Minibinder design against a Sulfurovum DUF4258 protein

The target is a DUF4258 domain-containing protein from an uncultured Sulfurovum species.

Target sequence: MTFIYREHAIQRMFERDIYETDVEETIKNGIIIENYFDDKPYPSFLALSVGKKPLHVVFAKNDEDNEIIVITAYYPDKKKWSEDYKTRIRK

The site includes a helical stretch with E7, I10, Q11, M13 and F14, the acidic E20 and E24, and strand and loop residues such as Y5, Y36, E67 and R88.

The starting binder has 87 residues: QFEEEFERQLRARFPNIPSYSNVYRILIRNYRAAARNGSFDFLDDPPPPPAPPDEEDPDDPPSPEKTAFFNEMMSIFKRLLARALAQ

Modelled complex:
Amino acid sequence: MTFIYREHAIQRMFERDIYETDVEETIKNGIIIENYFDDKPYPSFLALSVGKKPLHVVFAKNDEDNEIIVITAYYPDKKKWSEDYKTRIRK
Amino acid sequence: QFEEEFERQLRARFPNIPSYSNVYRILIRNYRAAARNGSFDFLDDPPPPPAPPDEEDPDDPPSPEKTAFFNEMMSIFKRLLARALAQ
Repeated sequence: MTFIYREHAIQRMFERDIYETDVEETIKNGIIIENYFDDKPYPSFLALSVGKKPLHVVFAKNDEDNEIIVITAYYPDKKKWSEDYKTRIRK
Repeated sequence: QFEEEFERQLRARFPNIPSYSNVYRILIRNYRAAARNGSFDFLDDPPPPPAPPDEEDPDDPPSPEKTAFFNEMMSIFKRLLARALAQ
């Protein structure tokens, strides 16, 4: 499994002090809370980290080449997400 | 070669920023993978990805220093890559 980080994701991770180890842990061991099957060129997903600090990671899967493409990452806003960070509440 | 020159130019501009920053590590990993595959699509992505709307509503915007570092680092990286690919 190869992780490829889009430039946008790299920028957001730097701005937010998010490390690649936390992102990859979330993709490997986290909970898929939303699916974006119509995204191009590959379907993408929103994952929630397990553990004490919630992290959201948006990634795409290129199953053909066994690649994970990291699109973005952020610490979810408690104003926009349920207490368990799995369900959107309002914008 | 590329990695050494990138690090050298980055240190010349930002001597106090350690080479172990997450962005530096990720860029080098991406470069190595892209060099093996012959594709550097990760740099010229289309307009901002369809990220969840709340990712674009920051409570704590980045400092000007972070923004300046990222922009200069990417400028150095892209310039060196263009030279390497032109040969």

It meets the target through helix 2, helix 3 and the long loop between them. Each step modifies the incumbent, the best design so far. Every structure and outcome here is computed, and none rests on a measurement.

Step 1 makes D57Q in the loop and is predicted to leave binding about the same. Glutamine gives up a salt bridge to target K80 but also removes a like charge near target D77, so the effects may cancel. The starting design stays.

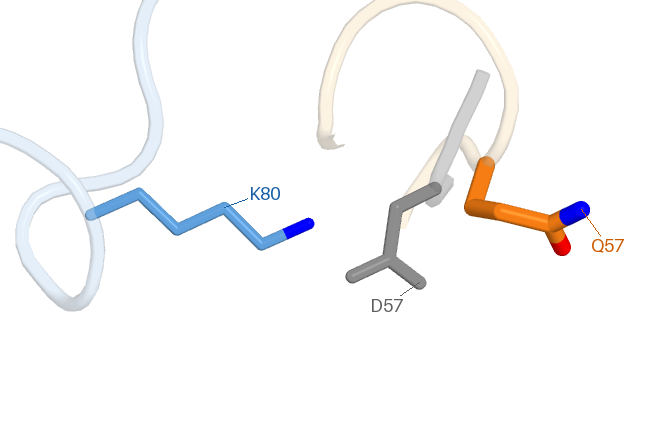
D57Q near target K80, with the old side chain gray, the new one orange and target residues blue. Throughout, dashed lines are the polar contacts of just the one model drawn; the description keeps to bonds found in a majority of the models.

Step 2, R29K in helix 2, makes little difference to predicted binding and is dropped. Lysine keeps the salt bridge to target E24 and adds one to E20, while binder E55 loses polar contacts. Either positive side chain seems to suit this acidic patch.

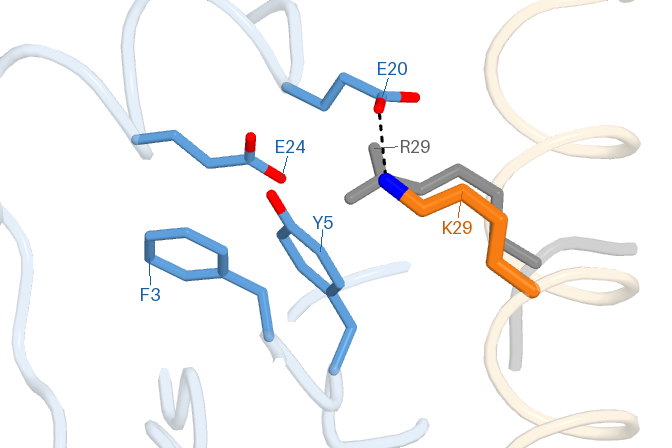
R29K with target F3, Y5, E20 and E24.

Step 3, N22M in helix 2, is predicted to boost binding and becomes the incumbent. Asparagine hydrogen-bonds to the backbone of target I18 and rests against Y19. Methionine trades that bond for packing across target M13, F14 and Y19, and a flexible nonpolar chain probably covers this hydrophobic surface better.

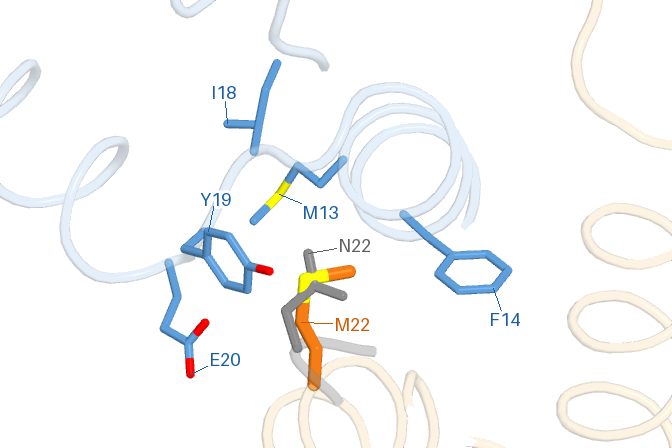
N22M with target M13, F14, I18 and Y19.

Step 4 combines N30S in helix 2, D41Q in the loop, and K66L and F70V in helix 3. It is predicted to diminish binding sharply and is discarded. In the incumbent, N30 bonds to the backbone of target Y5, K66 pairs with target D17, and F70 lies on the target helix. The variant cannot be placed reliably, so its contacts offer no explanation.

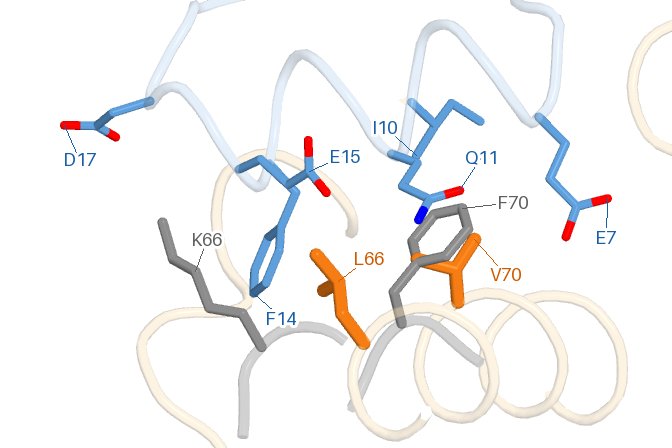
F70V and K66L with target I10, F14 and D17.

Step 5 brings I17V before helix 2, P52D and P53D in the long loop, and A68R in helix 3. Predicted binding diminishes, and the incumbent stands. Contact with target R88 shifts from packing by binder P52 to a salt bridge from D53, while positions 17 and 68 have no steady partner. Losing two prolines may loosen the loop, but no change is isolated.

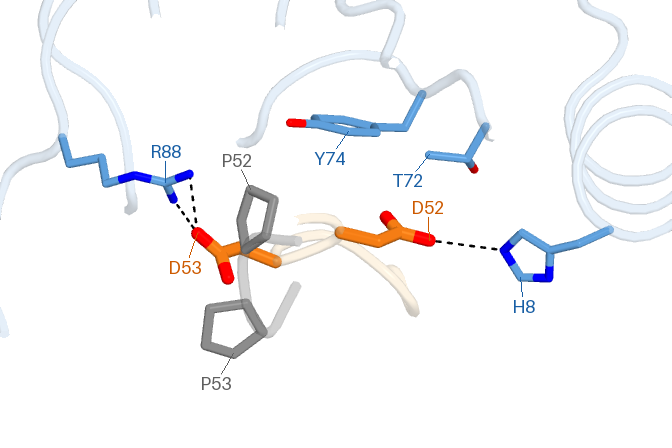
P52D and P53D near target Y74 and R88, with the old binder laid onto the new pose.

Step 6 makes F70Q in helix 3, which is predicted to diminish binding greatly. The phenyl ring spans target E7, I10, Q11 and F14, whereas glutamine reaches only Q11 and F14. A polar amide is probably a poor substitute for that broad nonpolar face, and F70 is retained.

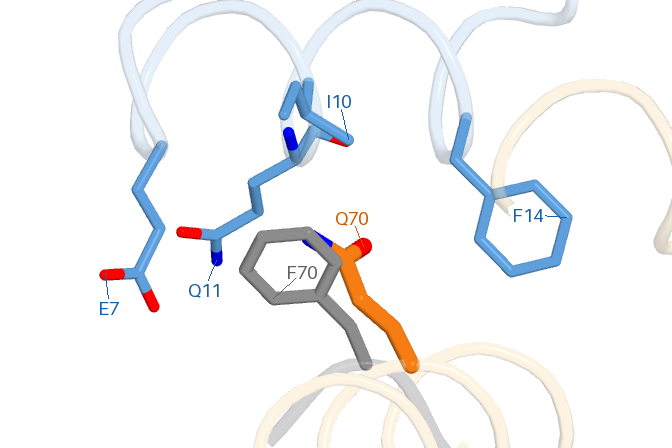
F70Q with target E7, I10, Q11 and F14.

With P52E in the loop, step 7 leaves predicted binding level and is not kept. Proline leans on target R88; glutamate forms a salt bridge with it, hydrogen-bonds to Y36 and touches Y74. The cost of desolvating a charge may offset these gains.

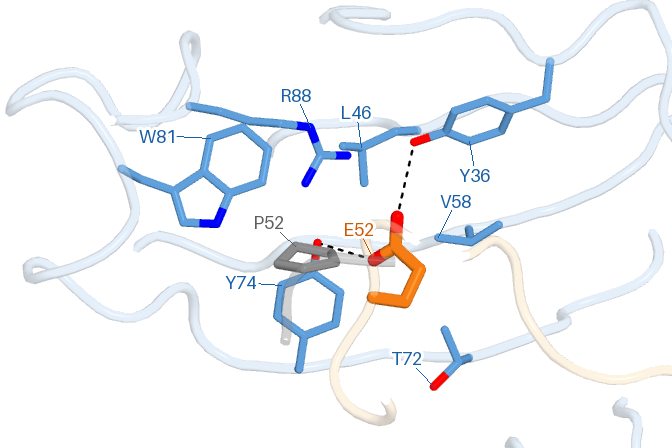
P52E with target Y36, Y74 and R88.

Step 8 joins S19G before helix 2, N37R within it, and P52E and P58A in the loop. The set is predicted to boost binding and becomes the incumbent. Arginine turns a hydrogen bond with target E67 into a salt bridge, and A58 gains packing against target Y74. Binder G19, like serine, only grazes target F14, while position 52 leaves target R88 and just brushes I71. The new bridge and packing are plausible contributors, though neither is tested alone.

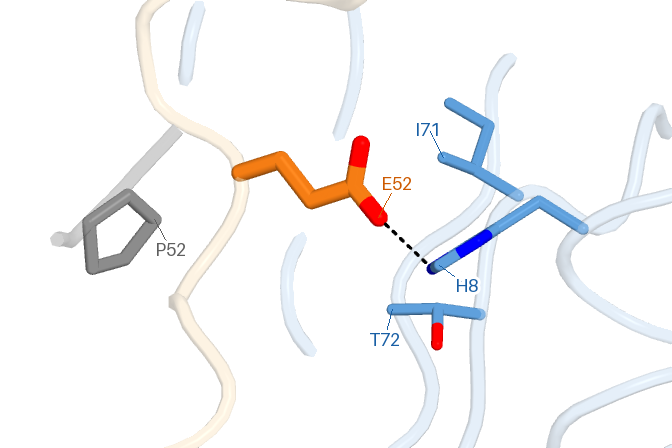
P52E near target H8, I71 and T72, with the old binder laid onto the new pose.

Step 9 tries R37I and F70T with the loop changes D45N and P50V, and is predicted to diminish binding. Isoleucine loses the salt bridge to target E67, and threonine misses target E7 and I10. These losses may outweigh removing the like charge of binder D45 near target E7. Position 50 stays out of contact, and the set is dropped.

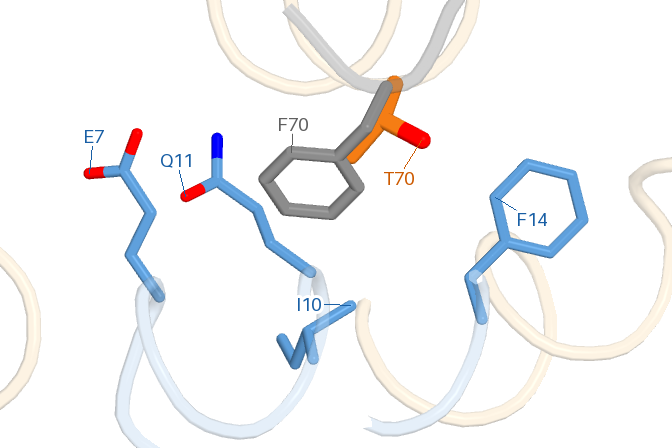
F70T with target E7, I10, Q11 and F14.

In step 10, Y20E and M22K in helix 2 accompany D59H in the loop and F70M. Predicted binding diminishes steeply, so none is kept. Lysine gains backbone hydrogen bonds but leaves target F14 and brings charge to a hydrophobic patch. Histidine loses a backbone bond with target Y75, M70 no longer reaches target E7, and E20 on the binder finds no partner. Several changes may share the blame.

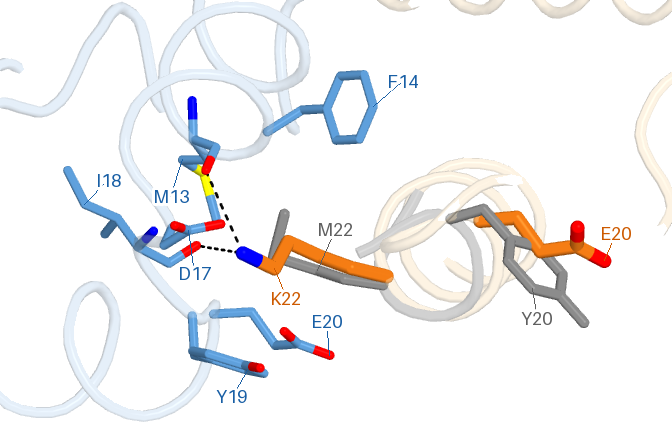
M22K and Y20E with target M13, F14, I18 and Y19.

Step 11, E52I in the loop, is predicted to be neutral for binding and is set aside. Where glutamate hardly meets the target, isoleucine lies against its Y36, D39 and V58. The contacts do not explain why this brings no benefit.

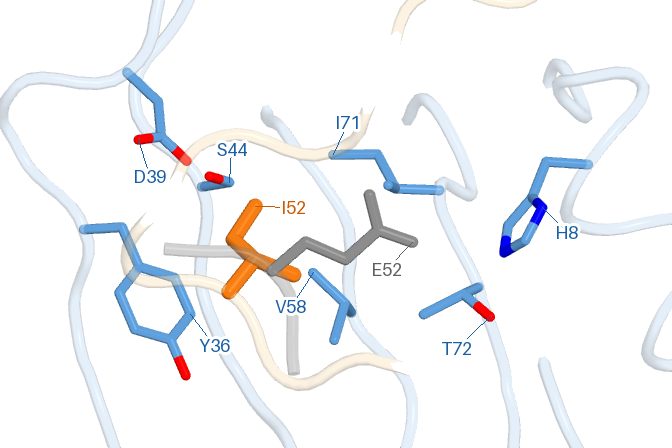
E52I with target Y36, D39 and V58.

Step 12 groups Y20M and F70I with P49K and A51V in the loop. It is predicted to diminish binding and is rejected. Isoleucine, although hydrophobic, loses target E7 and I10, suggesting that shape matters at position 70. However, binder K49 also loses target D39, V51 moves from target Y36 to Y74, and M20 has no steady contact, so the cause is uncertain.

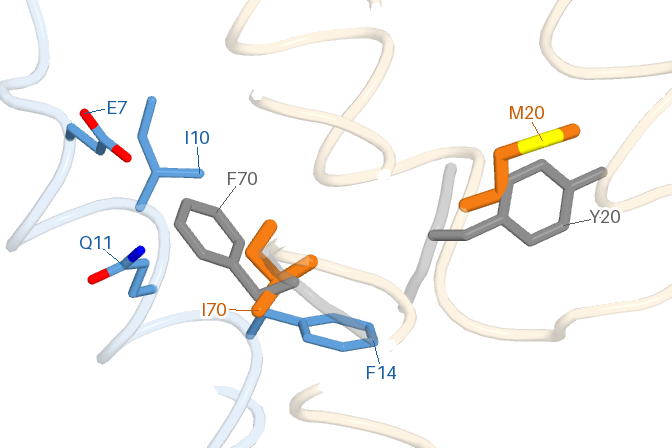
F70I and Y20M with target E7, I10, Q11 and F14.

Step 13 makes R25M in helix 2, and predicted binding diminishes. The salt bridge to target E20 disappears and methionine finds nothing in its place. Charge pairing appears to matter here, and R25 stays.

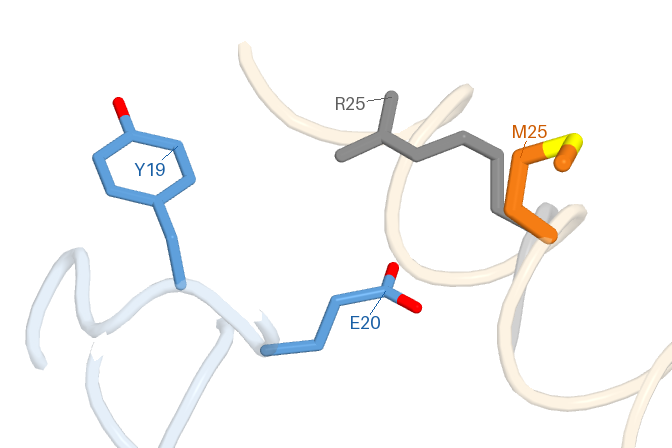
R25M with target Y19 and E20.

Step 14 combines Y20L, A51Q and E52K with K78R in helix 3. Predicted binding holds steady, as does the incumbent. Binder K52 pairs with target D39 and picks up the Y36 contact that position 51 loses. Binder R78 preserves the bridge to target E7, and position 20 remains marginal.

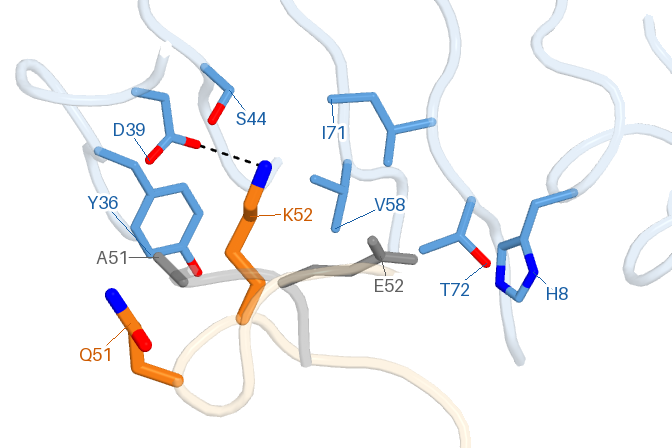
E52K and A51Q with target Y36 and D39.

Step 15, E56M in the loop, has little predicted effect on binding and is not adopted. Glutamate only skims target D77 and K80. The new hydrogen bond to K80 uses the binder's backbone, so the side chain probably matters little.

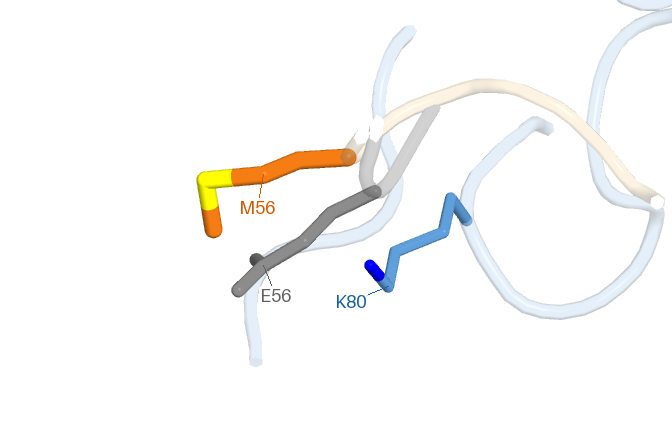
E56M with target K80.

After E55D in the loop, step 16 shows essentially unchanged predicted binding, and the incumbent remains. Aspartate keeps the salt bridge to target R12 and adds one to R16, but no longer packs against R12, perhaps an even trade.

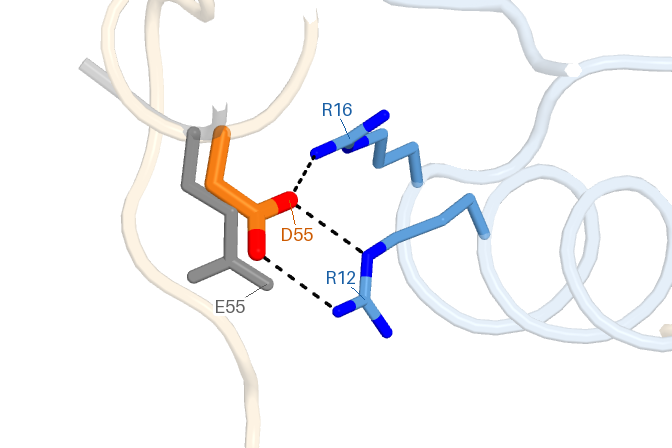
E55D with target R12 and R16.

Step 17 puts V23I, L27M and R37E in helix 2 and P49I in the loop. The set is predicted to diminish binding strongly and is discarded. Position 37 now faces target E67 with a like charge, positions 23 and 27 draw back from target I10, and position 49 shifts from target D39 to R6. Repulsion and poorer packing could both contribute.

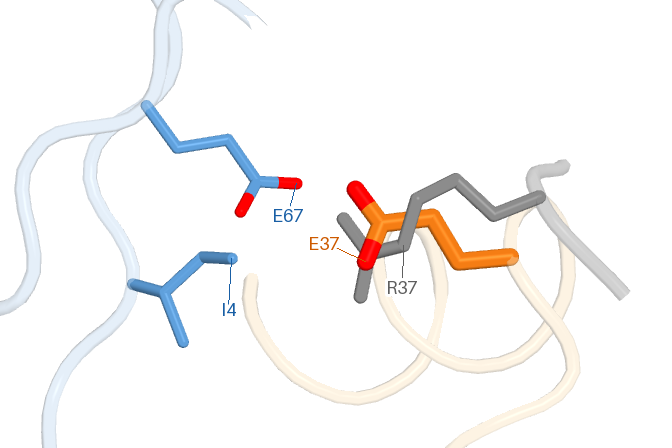
R37E with target I4 and E67.

Step 18, N30L in helix 2, is predicted to diminish binding and is not kept. Leucine touches target I4, but its side chain cannot hydrogen-bond to the backbone of Y5, and binder L27 loses target I10. The added nonpolar contact apparently does not compensate.

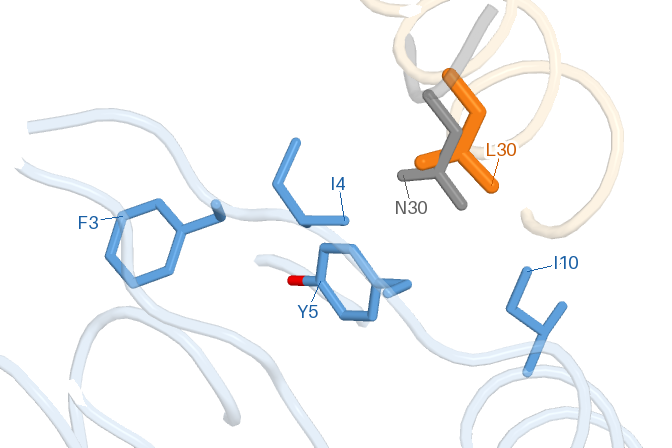
N30L with target I4, Y5 and I10.

The best design is the incumbent from step 8, carrying S19G, N22M, N37R, P52E and P58A. It is predicted to bind far better than the start, with a confidently modelled interface.

Final sequence: QFEEEFERQLRARFPNIPGYSMVYRILIRNYRAAARRGSFDFLDDPPPPPAEPDEEDADDPPSPEKTAFFNEMMSIFKRLLARALAQ

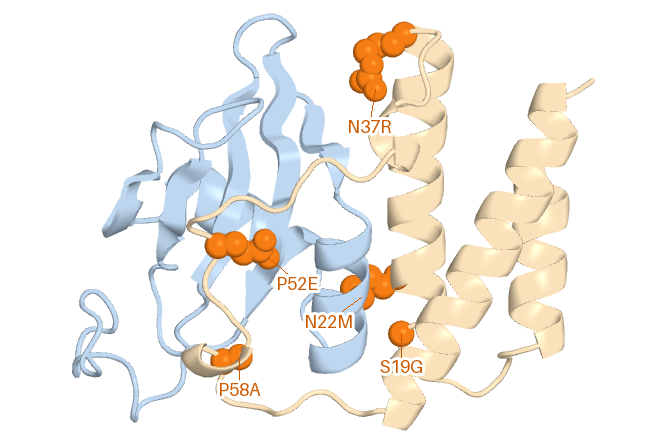
The final complex, with the target pale blue, the binder pale orange and side chains that differ from the start as orange spheres.

The predictions favor nonpolar cover over target I10, M13 and F14, supplied by binder M22 and F70 alongside V23, I26 and L27. Every design lacking phenylalanine at 70 fares worse, although only F70Q tests this alone. Around that core, they favor positive side chains at binder 25, 29, 37 and 78, facing target E20, E24, E67 and E7, and asparagine at 30 to bond with the target backbone. Single changes at loop positions 52, 55, 56 and 57 make little difference, even when they add contacts. The predictions argue against trading the polar contacts at 25 or 30 for hydrophobic side chains and, less certainly because the changes come in groups, against lysine at 22 or an acid at 37.